The target is single-stranded DNA-binding protein from Clostridia.

Target sequence: MGLFEVTTTVTGKLVWSTVEKPHWELQADGETYILLPDPADRATAALLRAHEGRRVTVTGYILTGPNIYMRGPLLRVLAVTLAE

Starting minibinder sequence: NNQEQQKIMEKMKKLSKEEKKRYLPLMIKRLFELFDELNEEMSSGSPDEKKIAEIIDQIFIAIRKIKILLA

The two are predicted to dock like this:
């Protein structure tokens, strides 16, 4: 992890997907982000479940490169807020 | 869901040799994760046969993807 790693904020529709394995996606302006919440962060998991299908704003780190989902970049989740 | 997996496999077939090398360890890791999930379910006090069958299906899918990446 480099000293200049920058957080990103993305707003879009929160979608649950079971393709490949169960996961959350954020669909923003024709781009799909595969959300990577911290599994130990129960509050974030609860927020995602509560807001399925709604517009949310996610703050985190974009991780580019190959991933098994092959639908878009990974977004490591630091925070989630409702945007509706 | 089988349609989405077929789309992914078609994307994998079109990858260059160098790109396949980058995806291969990810799919091998996924395969090991699936075996861990299977072992956890089979070792539980009340194993769910439907869940076991689903994990096995995912193992076969992962193997097919690995075969594509090795081709």
């Amino acid at each position: 992890m480099g000293l200049f790693e920058v957080t990103t904020t993305v707003t879009g529709k929160l979608v649950w997907s079971t393709v490949e394995k169960p996961h959350w996606e954020l669909q923003a302006d024709g781009e799909t982000y595969i959300l990577l919440p911290d599994p130990a962060d129960r509050a974030t998991a609860a927020l995602l479940r509560a807001h399925e299908g709604r517009r949310v704003t996610v703050t985190g780190y974009i991780l580019t490169g190959p991933n098994i989902y092959m639908r878009g970049p990974l977004l490591r989740v630091l925070a989630v807020t409702l945007a509706e | 869901n089988n349609q989405e997996q077929q789309k992914i496999m078609e994307k994998m077939k079109k990858l260059s040799k160098e790109e396949k090398k980058r995806y291969l360890p990810l799919m091998i890791k996924r395969l090991f994760e699936l075996f861990d999930e299977l072992n956890e379910e089979m070792s539980s006090g009340s194993p769910d046969e439907k869940k076991i069958a689903e994990i096995i299906d995912q193992i076969f899918i992962a193997i097919r993807k690995i075969k594509i990446l090795l081709a």

All structures and outcomes here are computed predictions rather than measurements, and real binding may differ.

Binder M27 rests on target I68, while binder Q58 only grazes target E20. What do the mutations M27F and Q58R do?

Prediction: The calculation strongly favors the pair, and both are kept. F27 reaches target M70 as well as I68, and R58 hydrogen-bonds to the target backbone at T18 and E20. Broader nonpolar packing, the new bonds or both may be responsible.

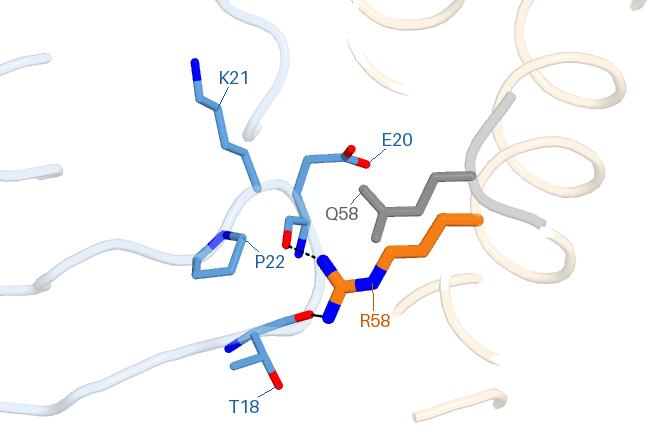
Q58R, with the old side chain gray, the new one orange, and target T18, E20, K21 and P22 blue. These views use one predicted model apiece and draw its polar contacts as dashes; the text follows the consensus of the predictions, so the two can differ.

Binder Y23 lies against target P66 and M70, and binder F27 against I68 and M70. How do Y23F and F27L fare?

Prediction: They are strongly disfavored and dropped. The binder cannot be placed reliably, so contacts cannot show whether the missing hydroxyl or the missing ring matters.

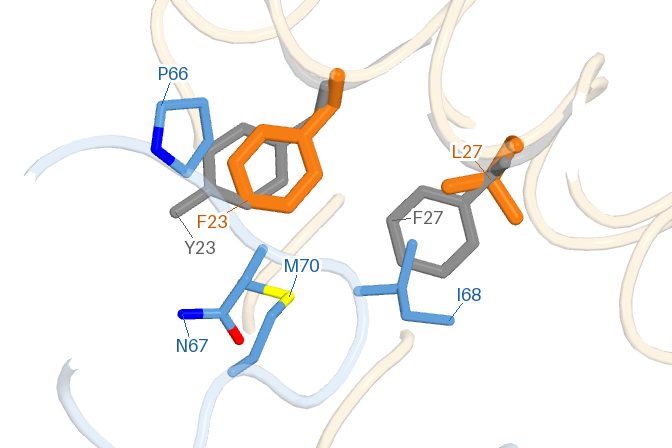
Y23F and F27L beside target P66, N67, I68 and M70.

Binder E4 touches target V19 and forms a salt bridge with R71, while binder R22 leans on target P66. What follows from E4R and R22Y?

Prediction: Much weaker binding is expected, and neither is kept. No dependable bound arrangement emerges, though repulsion between binder R4 and target R71 is a plausible contributor.

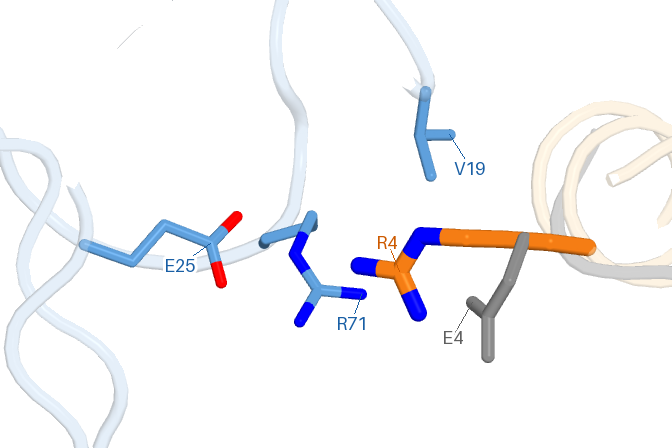
E4R, overlaid on the earlier design's pose, with target V19, E25 and R71.

In the first helix, binder Q5 hydrogen-bonds to the backbone of target V19, and binder M12 contacts target M70. What about Q5Y and M12G?

Prediction: This step is heavily disfavored and discarded. Both new residues merely brush those partners, and binder E33 loses its salt bridge to target K21. Glycine probably sacrifices packing and may loosen the helix.

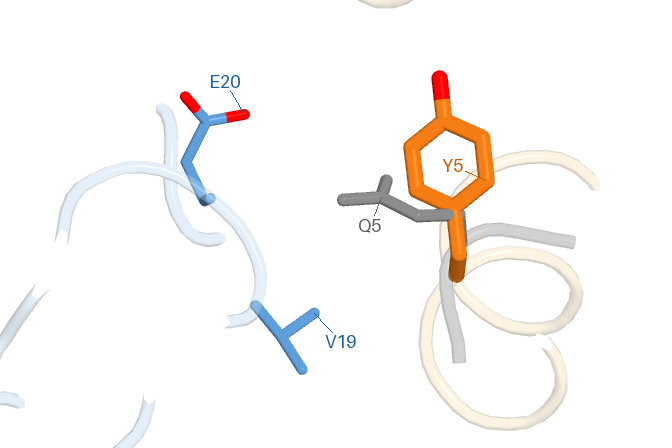
Q5Y near target V19 and E20.

Binder Q5 bonds to the target backbone at V19. Binder R30 pairs with the charge of target E20 and touches K21 and I68. How do Q5H and R30W compare?

Prediction: The variant is predicted to bind more tightly and becomes the best design so far. H5 keeps the bond and adds packing on V19, while W30 lies across target E20 and I68. The rings may outweigh losses elsewhere, including binder E4's salt bridge.

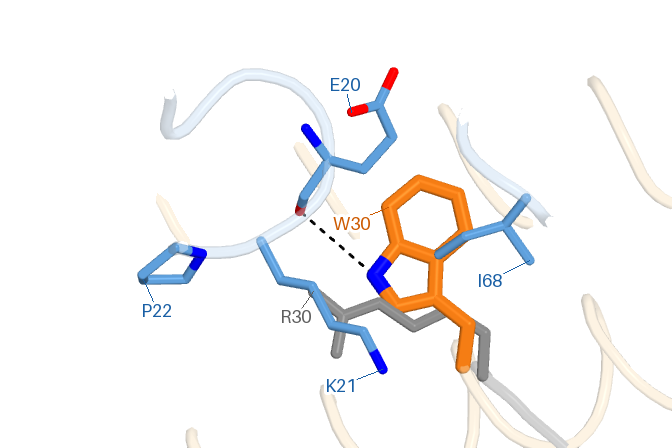
R30W among target E20, K21, P22 and I68.

Binder K11 hydrogen-bonds to the backbone of target M70, a residue that binder L15, in a loop, scarcely reaches. What happens with K11P and L15V?

Prediction: The calculation strongly disfavors them, so both are dropped. P11 contacts target M70 and R71, and V15 contacts M70, but binder H5 loses target V19 and binder I8 loses M70. Proline cannot donate lysine's hydrogen bond and probably distorts the first helix.

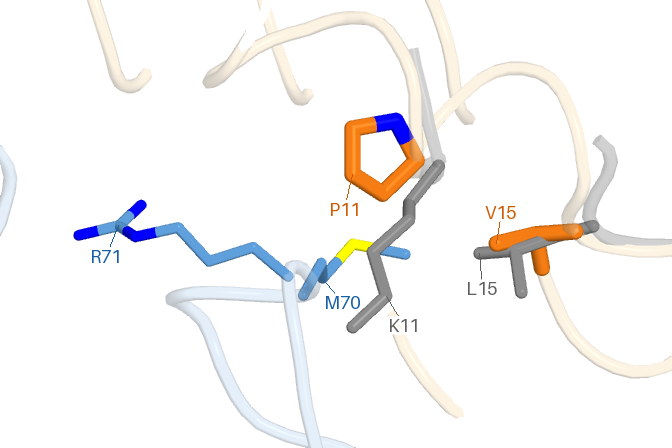
K11P and L15V by target M70 and R71, with the old binder overlaid on the new pose.

Binder F27 covers target I68 and M70, and binder E33 forms a salt bridge with target K21. What is the effect of F27L and E33Q?

Prediction: Binding is predicted to weaken, and neither stays. L27 touches only I68, and Q33 makes a hydrogen bond to K21. The smaller nonpolar surface or the lost charge pairing could each contribute.

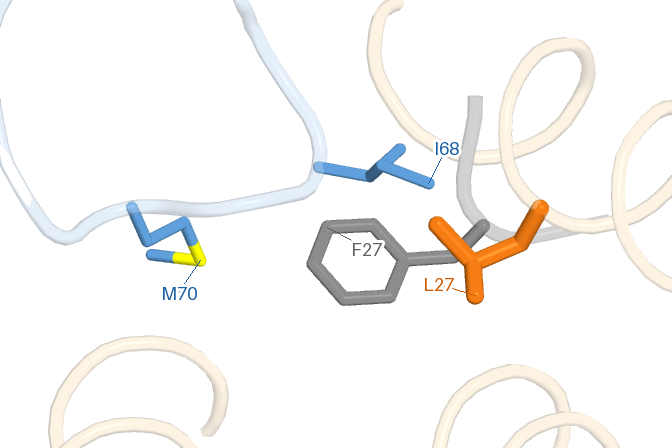
F27L next to target I68 and M70.

Binder H5 packs against target V19 and bonds to its backbone, whereas binder E49 has no lasting target contact. Where do H5N and E49P lead?

Prediction: Computed binding is about the same, and the pair is not adopted. N5 only skims V19, and P49 still has no steady partner. The contacts do not explain why so little changes.

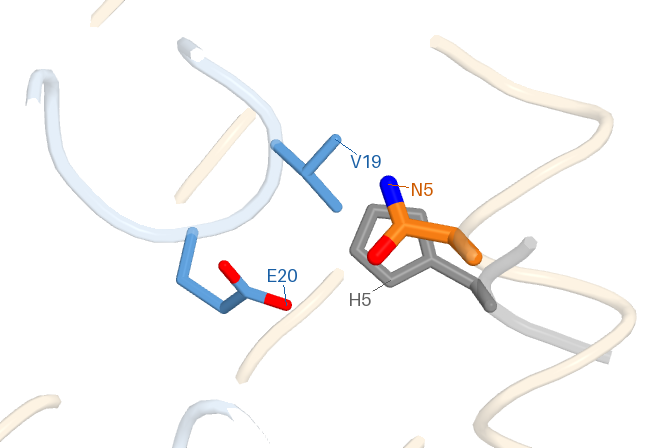
H5N alongside target V19 and E20.

Binder I8 sits on target M70, and binder Y23 on P66 and M70. How does the design respond to I8F and Y23F?

Prediction: It is predicted to bind far more weakly, so both are discarded. F8 contacts target M70 and R71, and F23 retains tyrosine's partners, but binder K11 loses its bond to the M70 backbone. Extra bulk at position 8 or the missing hydroxyl may unsettle this region.

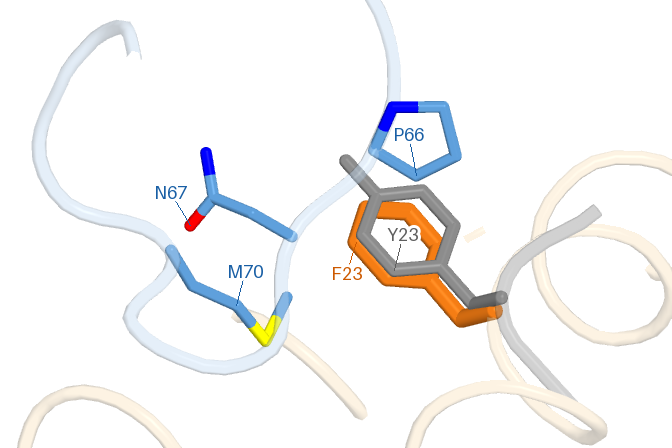
Y23F with target P66, N67 and M70.

Binder E4 now touches target V19 without a salt bridge, and binder M12 meets target M70. What do E4L and M12L bring?

Prediction: The calculation favors this step, and both mutations carry forward. L4 packs against target V19 and R71, while L12 stays on M70. Leucine may suit valine and arginine's nonpolar stretch better than an unpaired glutamate does, though neither mutation is tested alone.

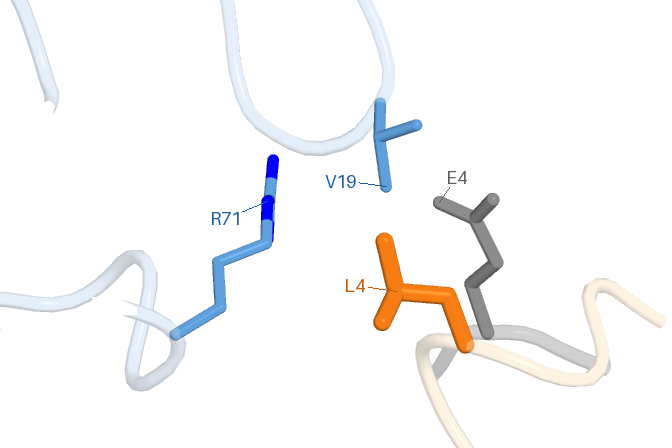
E4L beside target V19 and R71.

In the second helix, binder L26 contacts target P66, and binder F27 now contacts just I68. What comes of L26E and F27L?

Prediction: Modelled binding is much weaker, and neither is retained. Both new residues lie on I68, and position 26 leaves P66. Placing a carboxylate against a nonpolar side chain may compound the loss of the ring.

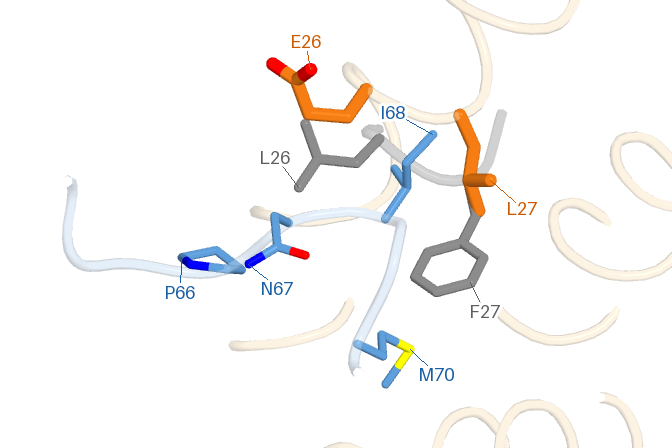
L26E and F27L near target P66, N67, I68 and M70.

Binder F27 and W30 share target I68, and W30 also touches target E20 and now bonds to its backbone. How do F27Y and W30R perform?

Prediction: They are strongly disfavored and set aside. Y27 adds a bond to the I68 backbone, and R30 keeps the one to E20 but sits near positively charged target K21. Charge repulsion, or the cost of burying a hydroxyl, may outweigh the added bond.

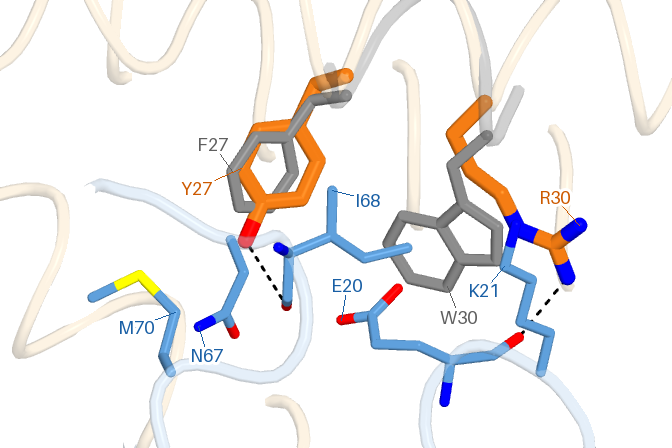
W30R and F27Y among target E20, K21, N67, I68 and M70.

Binder L4 lies against target V19 and R71, and binder L26 against P66. What results from L4I and L26R?

Prediction: Expected binding hardly changes, and the leucines stay. I4 contacts only V19, and R26 still rests on P66, perhaps because arginine's carbon chain can stand in for leucine.

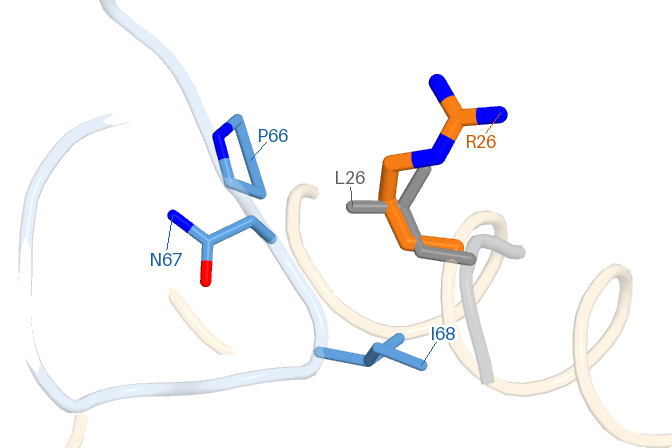
L26R by target P66, N67 and I68.

Binder F27 meets target I68, while binder E33 pairs with target K21. What happens with F27Y and E33R?

Prediction: The variant is predicted to bind much more weakly and is dropped. Y27 again bonds to the I68 backbone, but R33 finds no steady partner, and binder W30 and R58 lose their bonds to the target backbone. Charge reversal probably hurts, and tyrosine may shift the fit.

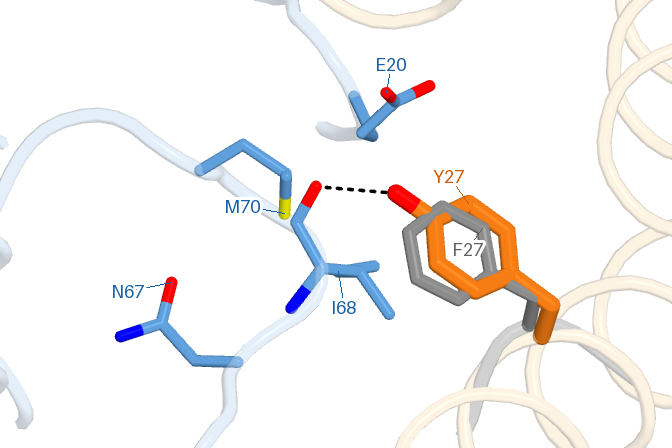
F27Y with target E20, N67, I68 and M70.

Binder H5 touches target V19, and binder W30 spans target E20 and I68 while bonding to the E20 backbone. What about H5L and W30M?

Prediction: The calculation heavily disfavors the pair, which is not kept. L5 only grazes E20, and M30 retains just I68. Methionine lacks tryptophan's broad ring and NH donor, which may explain part of the loss.

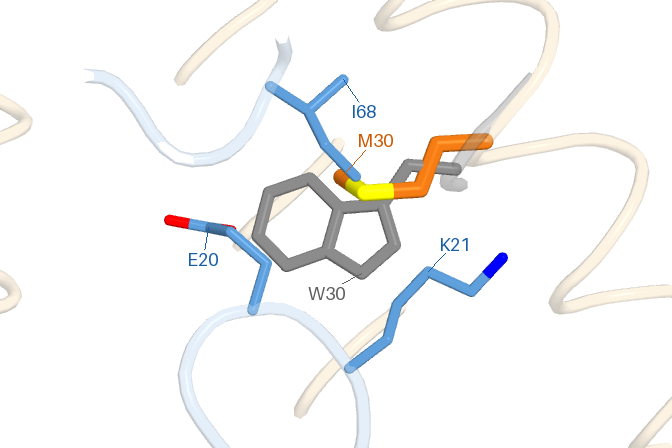
W30M near target E20, K21 and I68.

Binder N2 has no stable target contact, while binder L4 rests on target V19 and R71. How do N2Q and L4Y fare?

Prediction: Weaker binding is predicted, so neither carries forward. Q2 gains no partner, while Y4 keeps leucine's contacts and adds hydrogen bonds to target R71 and the Y69 backbone. These contacts do not account for the decline.

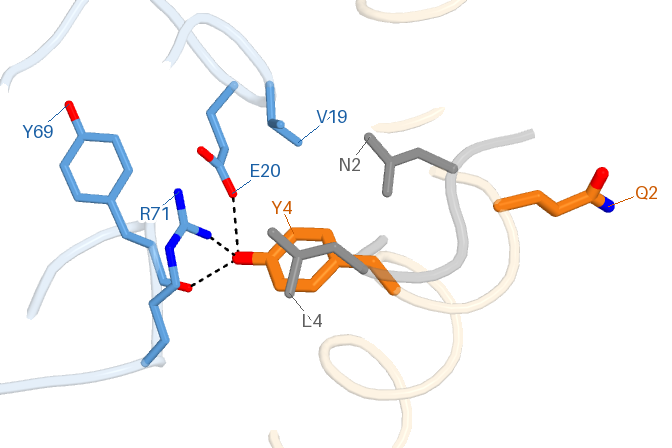
L4Y and N2Q with target V19, E20, Y69 and R71.

Binder I8 and L12 both press against target M70. What is the effect of I8P and L12T?

Prediction: The pair is strongly disfavored and discarded, and no reliable complex emerges. Proline may break the first helix, while threonine offers M70 less nonpolar surface.

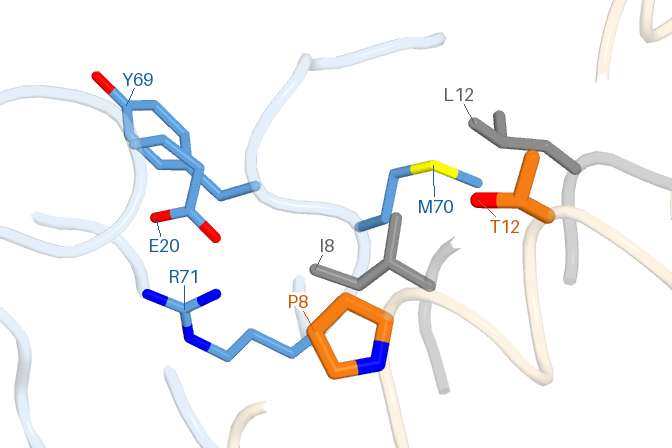
I8P and L12T beside target E20, Y69, M70 and R71.

The best design overall carries E4L, Q5H, M12L, M27F, R30W and Q58R. It has a confidently modelled interface and is predicted to bind far more tightly than the starting design.

Final sequence: NNQLHQKIMEKLKKLSKEEKKRYLPLFIKWLFELFDELNEEMSSGSPDEKKIAEIIDRIFIAIRKIKILLA

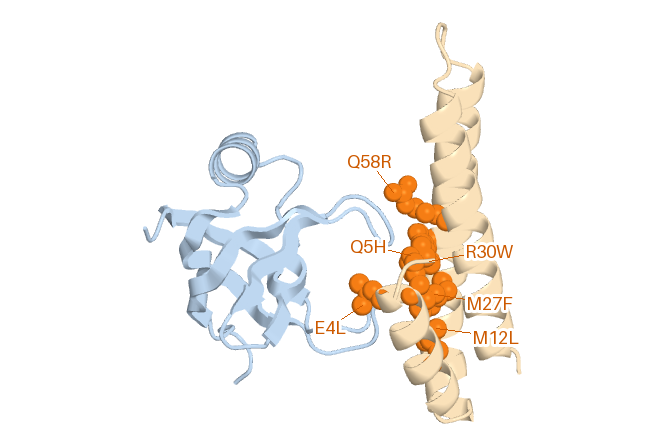
The final complex, with the target pale blue, the binder pale orange and side chains that differ from the start as orange spheres.

Against this target, the predictions favor nonpolar packing on its loops, edged by polar contacts. In the binder's first helix, that means leucine or isoleucine at position 4 against target V19, with H5 alongside (asparagine seems tolerated), and I8 and L12 on target M70. In the second, they favor aromatic Y23 on target P66 and M70, side chains with nonpolar stretches at 22 and 26 on P66, and the rings of F27 and W30 on target I68. Binder K11, W30 and R58 donate hydrogen bonds to the target backbone at M70, E20 and T18, respectively, and acidic binder E33 pairs with target K21.

Because the mutations come in pairs, individual effects remain inferences. The predictions nevertheless favor avoiding proline or glycine in the first helix, phenylalanine at 23, leucine or tyrosine at 27, negative charge at 26, and positive charge facing target K21 or R71.